The target was a VOC domain-containing protein from Alphaproteobacteria: MPKFINHVDHVAYLSSWENLDANIAHLEAVTGATLDRNEKPEQGAVICVDWSAGLEVVAPLPGGSPEGAALRARLESHGEGVVAVIYGVEDLEAHKAKLEAKGYEIGPLMGGERGEPWTNILLRERFGPPIMGTWTVFSEIDYDEGLIRYVDVKEMARAE

The starting design was a 63-residue minibinder: MLNAIIAMIPEALERMDKTDDEDEIEEIAEKLLEDIDRFFKDDPEKREEWKNFVRRVYKKKKR

Predicted complex (target, then binder):
């Protein structure tokens, strides 16, 4: 299946712990998504994702751990909402080099390590610049055919 | 671990971008570097990669 170049892959929301269940229920009700919940105490957070729907919700775990401090600070300063937009790219390293040539600072590689069931999607990501109050992430995602279905709009138009 | 960095790094970098106060920018950067030391205490290669990224962004923010 061909990858889309420079497409929006998913968005990441920040939710409080207290509102998380309600926020997930609303997203699922309006989109039909099913977000899988993954608690990450080492990150002070719970991470809820439906990769095929392009939705991620992160919330700090209760208890005030140092690992969750940045998420709590963001909640206090900005409230809940979209905190990042993740763009799918065909070749992450080539994209990074292109952006660096334009003067952007691109972050270190994230992901691509085995060890969790969701890493079967093989997420390779790097931070880009902030744009309009949200963070930009570039992701080289090797979609499993069972997770994401693509429709070729040009092919459909011709088949009429 | 990786998702905590996704949340932590953007928040700090956005705060640095919103201010022209060089002392405030330096304070935010120093705290972010401390957080990176804590999160990557057992992975010195990743620790240094992330700290260098923060340093590059901080230097570009300065005039």
């Amino acid at each position: 299946m061909p990858k889309f170049i420079n497409h929006v892959d998913h968005v990441a929301y920040l939710s409080s712990w207290e509102n998380l269940d309600a926020n997930i229920a609303h997203l699922e009700a309006v989109t039909g998504a099913t977000l899988d919940r993954n608690e990450k105490p080492e990150q002070g957070a719970v991470i809820c994702v439906d990769w095929s729907a392009g939705l991620e919700v992160v919330a700090p775990l209760p208890g005030g751990s140092p690992e969750g401090a940045a998420l709590r600070a963001r909640l206090e300063s900005h409230g809940e909402g979209v905190v990042a937009v993740i763009y799918g790219v065909e070749d992450l390293e080539a994209h990074k080099a292109k952006l660096e040539a334009k003067g952007y600072e691109i972050g270190p590689l994230m992901g691509g390590e085995r060890g969790e069931p969701w890493t079967n999607i093989l997420l390779r990501e790097r931070f880009g610049p902030p744009i309009m109050g949200t963070w930009t992430v570039f992701s080289e995602i090797d979609y499993d055919e069972g997770l994401i279905r693509y429709v070729d709009v040009k092919e459909m138009a011709r088949a009429e | 671990m990786l998702n905590a960095i996704i949340a932590m790094i953007p928040e700090a970098l956005e705060r640095m971008d919103k201010t022209d106060d060089e002392d405030e920018i330096e304070e935010i950067a120093e705290k972010l570097l401390e957080d990176i030391d804590r999160f990557f205490k057992d992975d010195p290669e990743k620790r240094e990669e992330w700290k260098n990224f923060v340093r590059r962004v901080y230097k570009k923010k300065k005039r």

The site combined a helical side, including the target's Ala70, Leu71 and Arg74, with strands bearing Phe127 and Trp135 and a loop running from Glu105 to Met110. The binder met it mainly with its first and third helices. Every structure and outcome here is a prediction, with no measurement behind it. Each trial was built on the best design so far, the incumbent, and compared with it.

## Trial 1: position 7

Under p.Ala7Leu, predicted affinity for the target held steady. The binder's Ala7, in helix 1, rested against the target's Leu71, and leucine did the same. The extra hydrophobic bulk found no new partner, and alanine stayed.

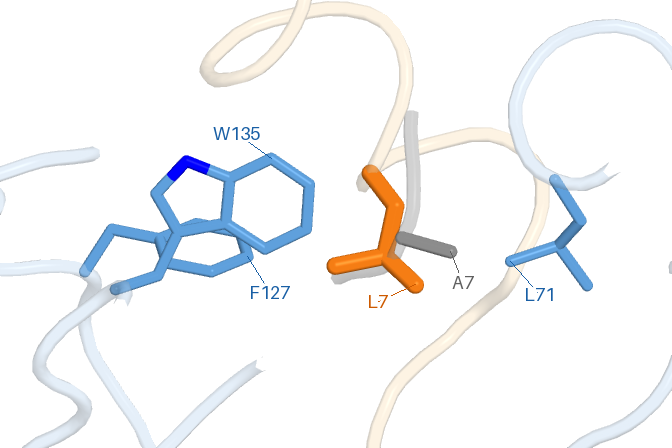
The binder's p.Ala7Leu by target Leu71, Phe127 and Trp135, with the old side chain gray, the new one orange and target residues blue. Only one of the repeated predictions is pictured each time, with dashes for its possible hydrogen bonds; the text follows the consensus of the predictions, so the two can differ.

## Trial 2: position 10

Think of p.Pro10Gly as a large upgrade to predicted binding. In helix 1, proline had leaned on the target's Phe127 and Trp135. Glycine gave up that packing but kept the backbone hydrogen bond to Trp135. The binder's Leu2 gained target Val58 and Trp135, and its Met1 hydrogen-bonded to target His10, though some contacts elsewhere lapsed. Perhaps removing the rigid ring let the N-terminal end settle better. This became the incumbent.

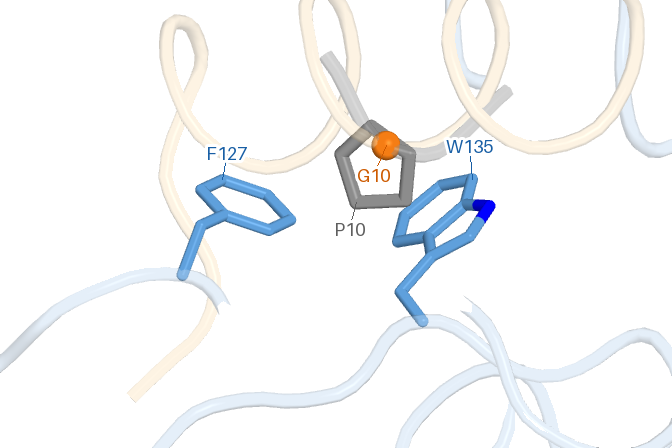
The binder's p.Pro10Gly beside target Phe127 and Trp135.

## Trial 3: positions 6, 18 and 56

The combination p.Ile6Met + p.Lys18His + p.Arg56Ile appeared to impair modelled binding. Methionine kept isoleucine's hydrophobic partners, target Met110, Phe127 and Val137, while histidine lost lysine's faint contact with target His78. In helix 3, isoleucine still touched target Glu105 but lacked arginine's salt bridge to it and hydrogen bond to the Ile106 backbone. The blame could not be divided, and none was kept.

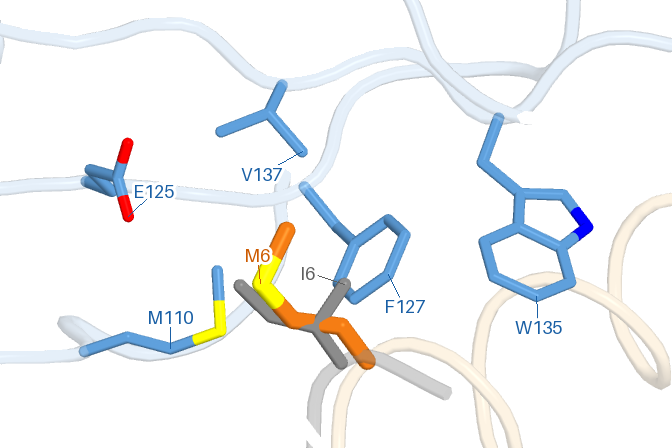
The binder's p.Ile6Met among target Met110, Phe127, Trp135 and Val137.

## Trial 4: positions 53 and 60

It seemed that p.Phe53Leu + p.Lys60Phe, placed in the incumbent, was highly unfavorable to predicted binding. In helix 3, Phe53 had lain along the target's loop from Glu105 to Pro108, and Lys60 had hydrogen-bonded to the backbone of target Gly103. The variant could not be placed reliably. Losing either the flat ring or the hydrogen-bond donor might have mattered, and both were restored.

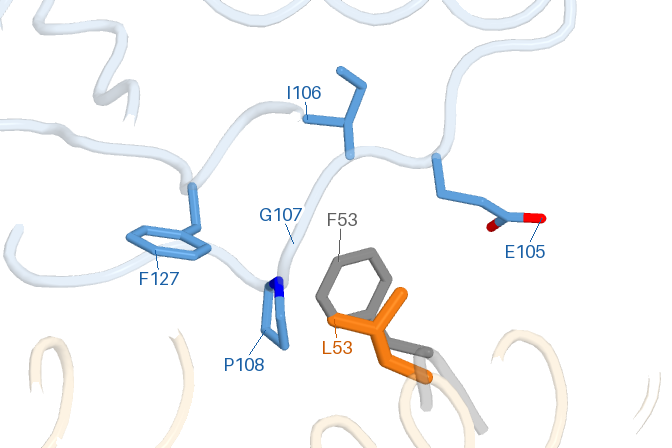
The binder's p.Phe53Leu by target Glu105 to Pro108 and Phe127.

## Trial 5: position 13

Under p.Leu13Arg, predicted affinity went up. Leucine, in helix 1, had touched the target's Phe127 and Pro130. Arginine kept Pro130 and added a hydrogen bond to the backbone of target Gly128, while the backbones of binder Met1 and Ala4 bonded to target Glu125 and Gln43. A long chain with a polar tip plausibly suited this spot, and it was carried forward.

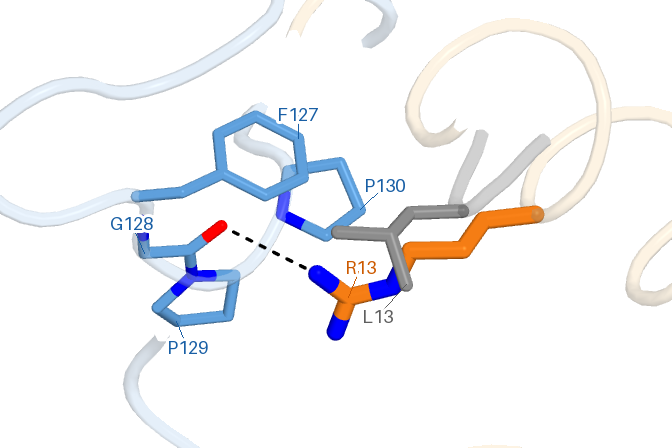
The binder's p.Leu13Arg next to target Phe127 to Pro130.

## Trial 6: positions 11, 49 and 50

Think of p.Glu11Trp + p.Glu49Leu + p.Trp50Phe as a large downgrade to predicted binding. The binder's Glu11 had formed a salt bridge with target Arg74. In helix 3, Glu49 and Trp50 had met target Pro108, with Trp50 also reaching Met110. No dependable pose emerged to show whether crowding at 11 or lost packing in helix 3 was responsible. The incumbent stood.

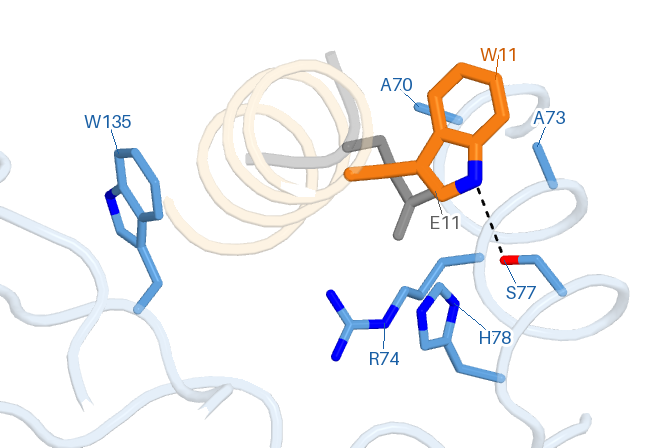
The binder's p.Glu11Trp near target Ala70, Arg74 and Trp135.

## Trial 7: positions 7 and 53

The pair p.Ala7Tyr + p.Phe53Ile appeared to impair modelled binding severely, leaving no trustworthy pose. Tyrosine might have been too large where alanine sat against target Leu71 and Trp135, or branched isoleucine a poor substitute for the ring along the target's loop. Neither was kept.

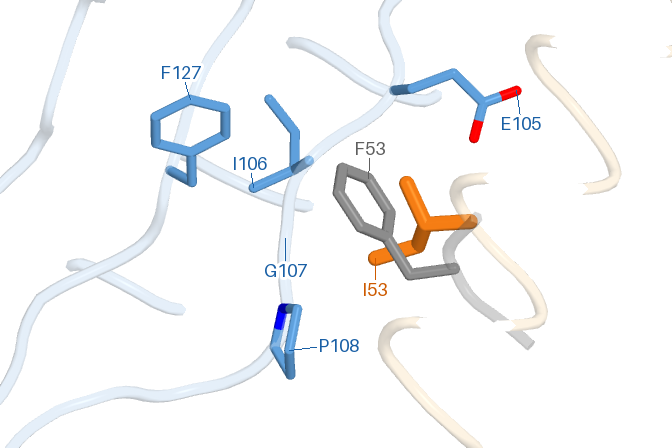
The binder's p.Phe53Ile by target Glu105 to Pro108 and Phe127.

## Trial 8: position 11

It seemed that p.Glu11Gln was inconsequential for predicted binding. Glutamine lost the salt bridge to target Arg74 but still lay against Ala70, Arg74 and Trp135. The charge was apparently dispensable, perhaps because the binder's Glu14 also paired with Arg74. The incumbent was unchanged.

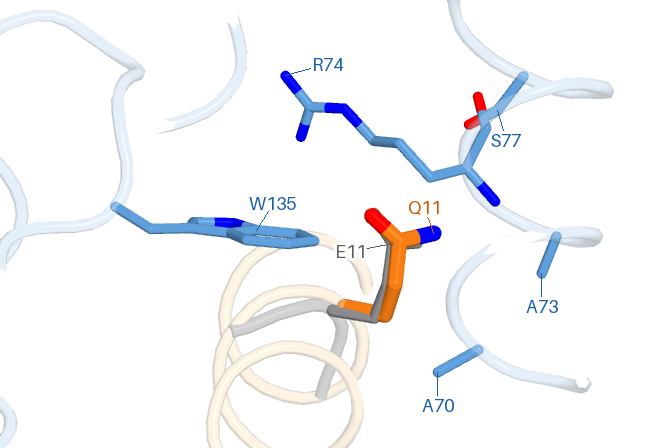
The binder's p.Glu11Gln near target Ala70, Arg74 and Trp135.

## Trial 9: position 56

Under p.Arg56Glu, predicted affinity stayed about level. Arginine's salt bridge with target Glu105 gave way to a glancing contact between like charges. That bridge apparently contributed little, which cautions against blaming its loss for trial 3. Arginine remained.

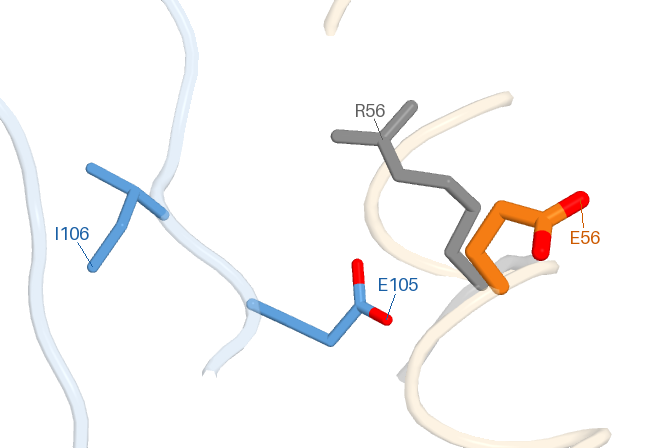
The binder's p.Arg56Glu beside target Glu105 and Ile106.

## Trial 10: position 39

Think of p.Phe39Leu as neutral for predicted binding. Phenylalanine, in helix 2, had rested on target Glu67, which leucine only grazed. A ring against an acidic side chain probably offered little to lose. The replacement was not adopted.

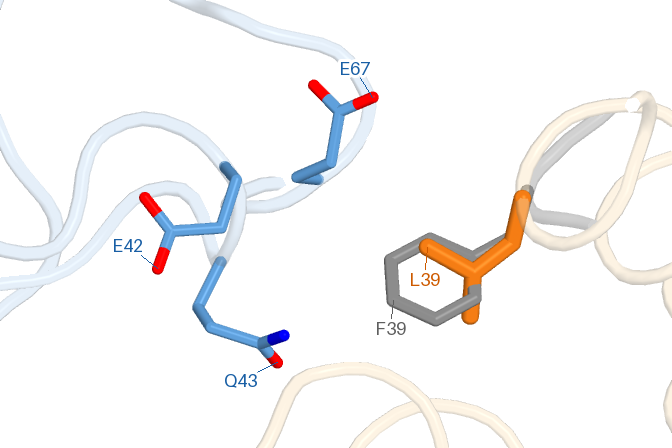
The binder's p.Phe39Leu near target Glu42, Gln43 and Glu67.

## Trial 11: positions 6, 11 and 14

The set p.Ile6Val + p.Glu11Gln + p.Glu14Asp appeared to improve modelled binding. In helix 1, valine kept target Met110, Phe127 and Val137 but let go of Trp135. Glutamine lay against target Ala73 and Arg74, without a salt bridge. The shorter aspartate kept its own bridge to Arg74 and traded a hydrogen bond with target His78 for one with Trp135.

Since p.Glu11Gln alone had been neutral, the gain probably involved the other replacements or the combination. All three entered the incumbent.

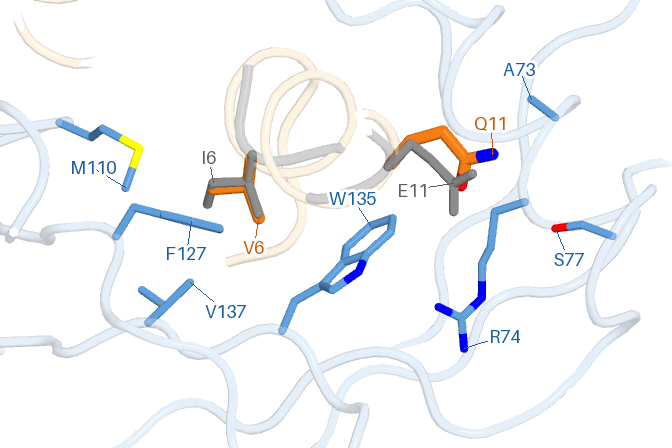
The binder's p.Ile6Val and p.Glu11Gln with target Ala73, Arg74, Met110, Phe127 and Val137.

## Trial 12: positions 2 and 9

It seemed that p.Leu2Val + p.Ile9Ala was favorable to predicted binding. In the N-terminal loop, valine kept the backbone hydrogen bond to target Glu56 and the packing on Val58 and Trp135, but no longer reached Ala12, Leu71 or Val83. Alanine, in helix 1, still touched target Phe127. The binder's Arg38 gained target Pro66, while its Arg13 lost Phe127 and the bond to Gly128. Smaller side chains may have seated better, though the contacts did not clearly explain the gain. Both were kept.

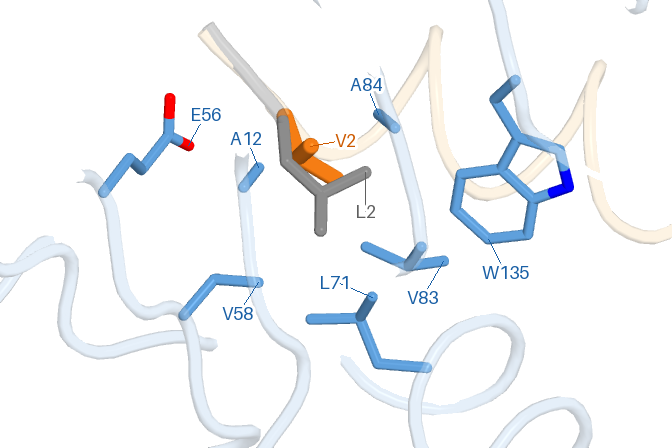
The binder's p.Leu2Val among target Glu56, Val58, Leu71, Val83 and Trp135.

## Trial 13: position 2

Under p.Val2Glu, predicted affinity fell sharply, and no convincing pose remained. Valine had nestled against target Val58 and Trp135. A carboxylate would probably be costly in that hydrophobic spot, especially beside the target's acidic Glu56. Valine stayed.

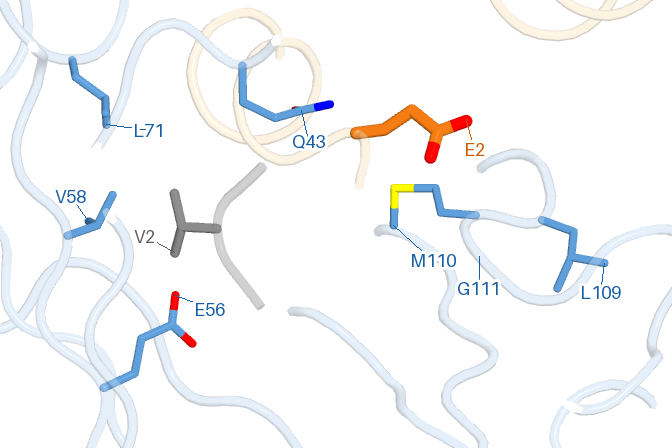
The binder's p.Val2Glu, laid onto the earlier design's pose, near target Glu56, Val58 and Leu71.

## Trial 14: position 53

Think of p.Phe53Gln as a large downgrade to predicted binding. Glutamine held on to target Gly107 and Pro108 but lost Glu105, Ile106 and Phe127. This replacement isolated the position, and suggested that a broad aromatic face was needed to span the loop and reach Phe127. That also fitted trials 4 and 7. Phenylalanine was retained.

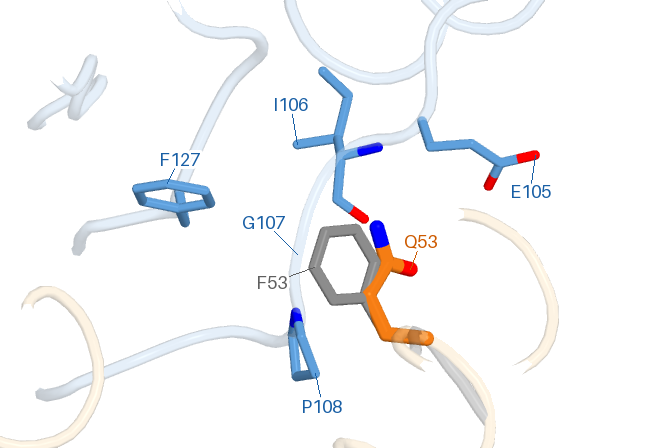
The binder's p.Phe53Gln by target Glu105 to Pro108 and Phe127.

## Trial 15: positions 17, 31 and 39

The set p.Asp17Ala + p.Lys31Asp + p.Phe39Val appeared to have little effect on modelled binding. The binder's Asp17 had only brushed target Pro130, its Lys31 had no lasting partner, and its Phe39 had touched Glu67. None of the new residues made steady contact, suggesting that these positions were peripheral. The incumbent stood.

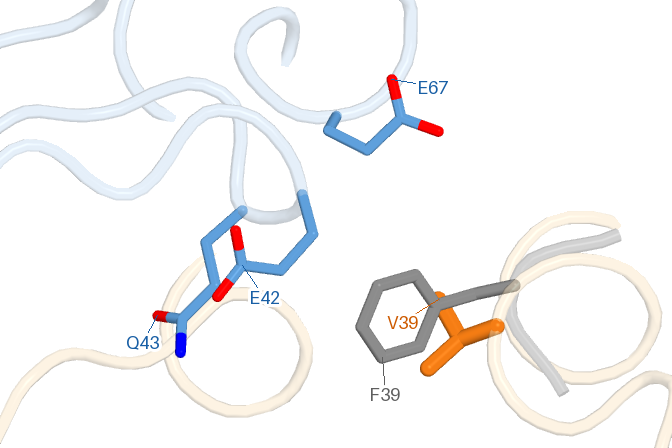
The binder's p.Phe39Val near target Glu42, Gln43 and Glu67.

## Trial 16: positions 10, 53 and 57

It seemed that p.Gly10Glu + p.Phe53Gly + p.Val57Thr was highly unfavorable to predicted binding, with no reliable pose. Glutamate added bulk and charge where the binder's backbone had bonded to target Trp135, glycine removed the ring from the target's loop, and threonine made a contact with target Glu105 more polar. Losing Phe53 might have sufficed, but the effects were inseparable. None was kept.

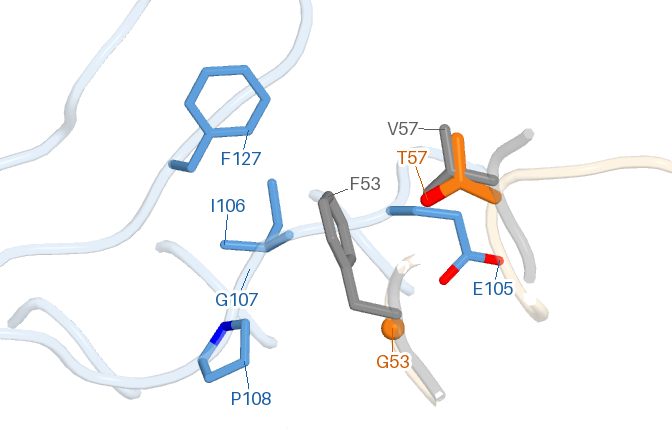
The binder's p.Phe53Gly and p.Val57Thr, laid onto the earlier design's pose, by target Glu105 to Pro108 and Phe127.

## What the target wanted

The best design came from trial 12 and carried p.Leu2Val + p.Ile6Val + p.Ile9Ala + p.Pro10Gly + p.Glu11Gln + p.Leu13Arg + p.Glu14Asp. It had a confidently modelled interface and was predicted to bind far better than the start.

Its sequence was: MVNAIVAMAGQARDRMDKTDDEDEIEEIAEKLLEDIDRFFKDDPEKREEWKNFVRRVYKKKKR

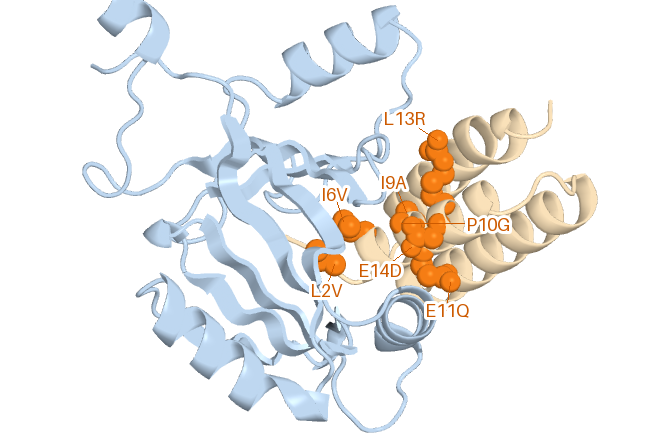
The final complex, with the target pale blue, the binder pale orange and side chains that differ from the start as orange spheres.

The predictions favored a compact, nonpolar binder surface against the target's strands: valine at 2 on Val58 and Trp135, valine at 6 and alanine at 9 on Phe127, and above all glycine rather than proline at 10. Further along helix 1, they favored arginine at 13 by target Pro130 and aspartate at 14 by target Arg74. The choices at 2, 6, 9 and 14 were adopted only in combinations, so their individual worth remained uncertain.

In helix 3, the predictions favored keeping Phe53 across the target's Glu105 to Pro108 loop, with Trp50 beside it, though that tryptophan was never tested alone. They tolerated leucine at 7, smaller side chains at 39, and losing the salt bridge at 11 or 56. The clearest things to avoid were an acidic side chain at 2 and giving up the aromatic ring at 53.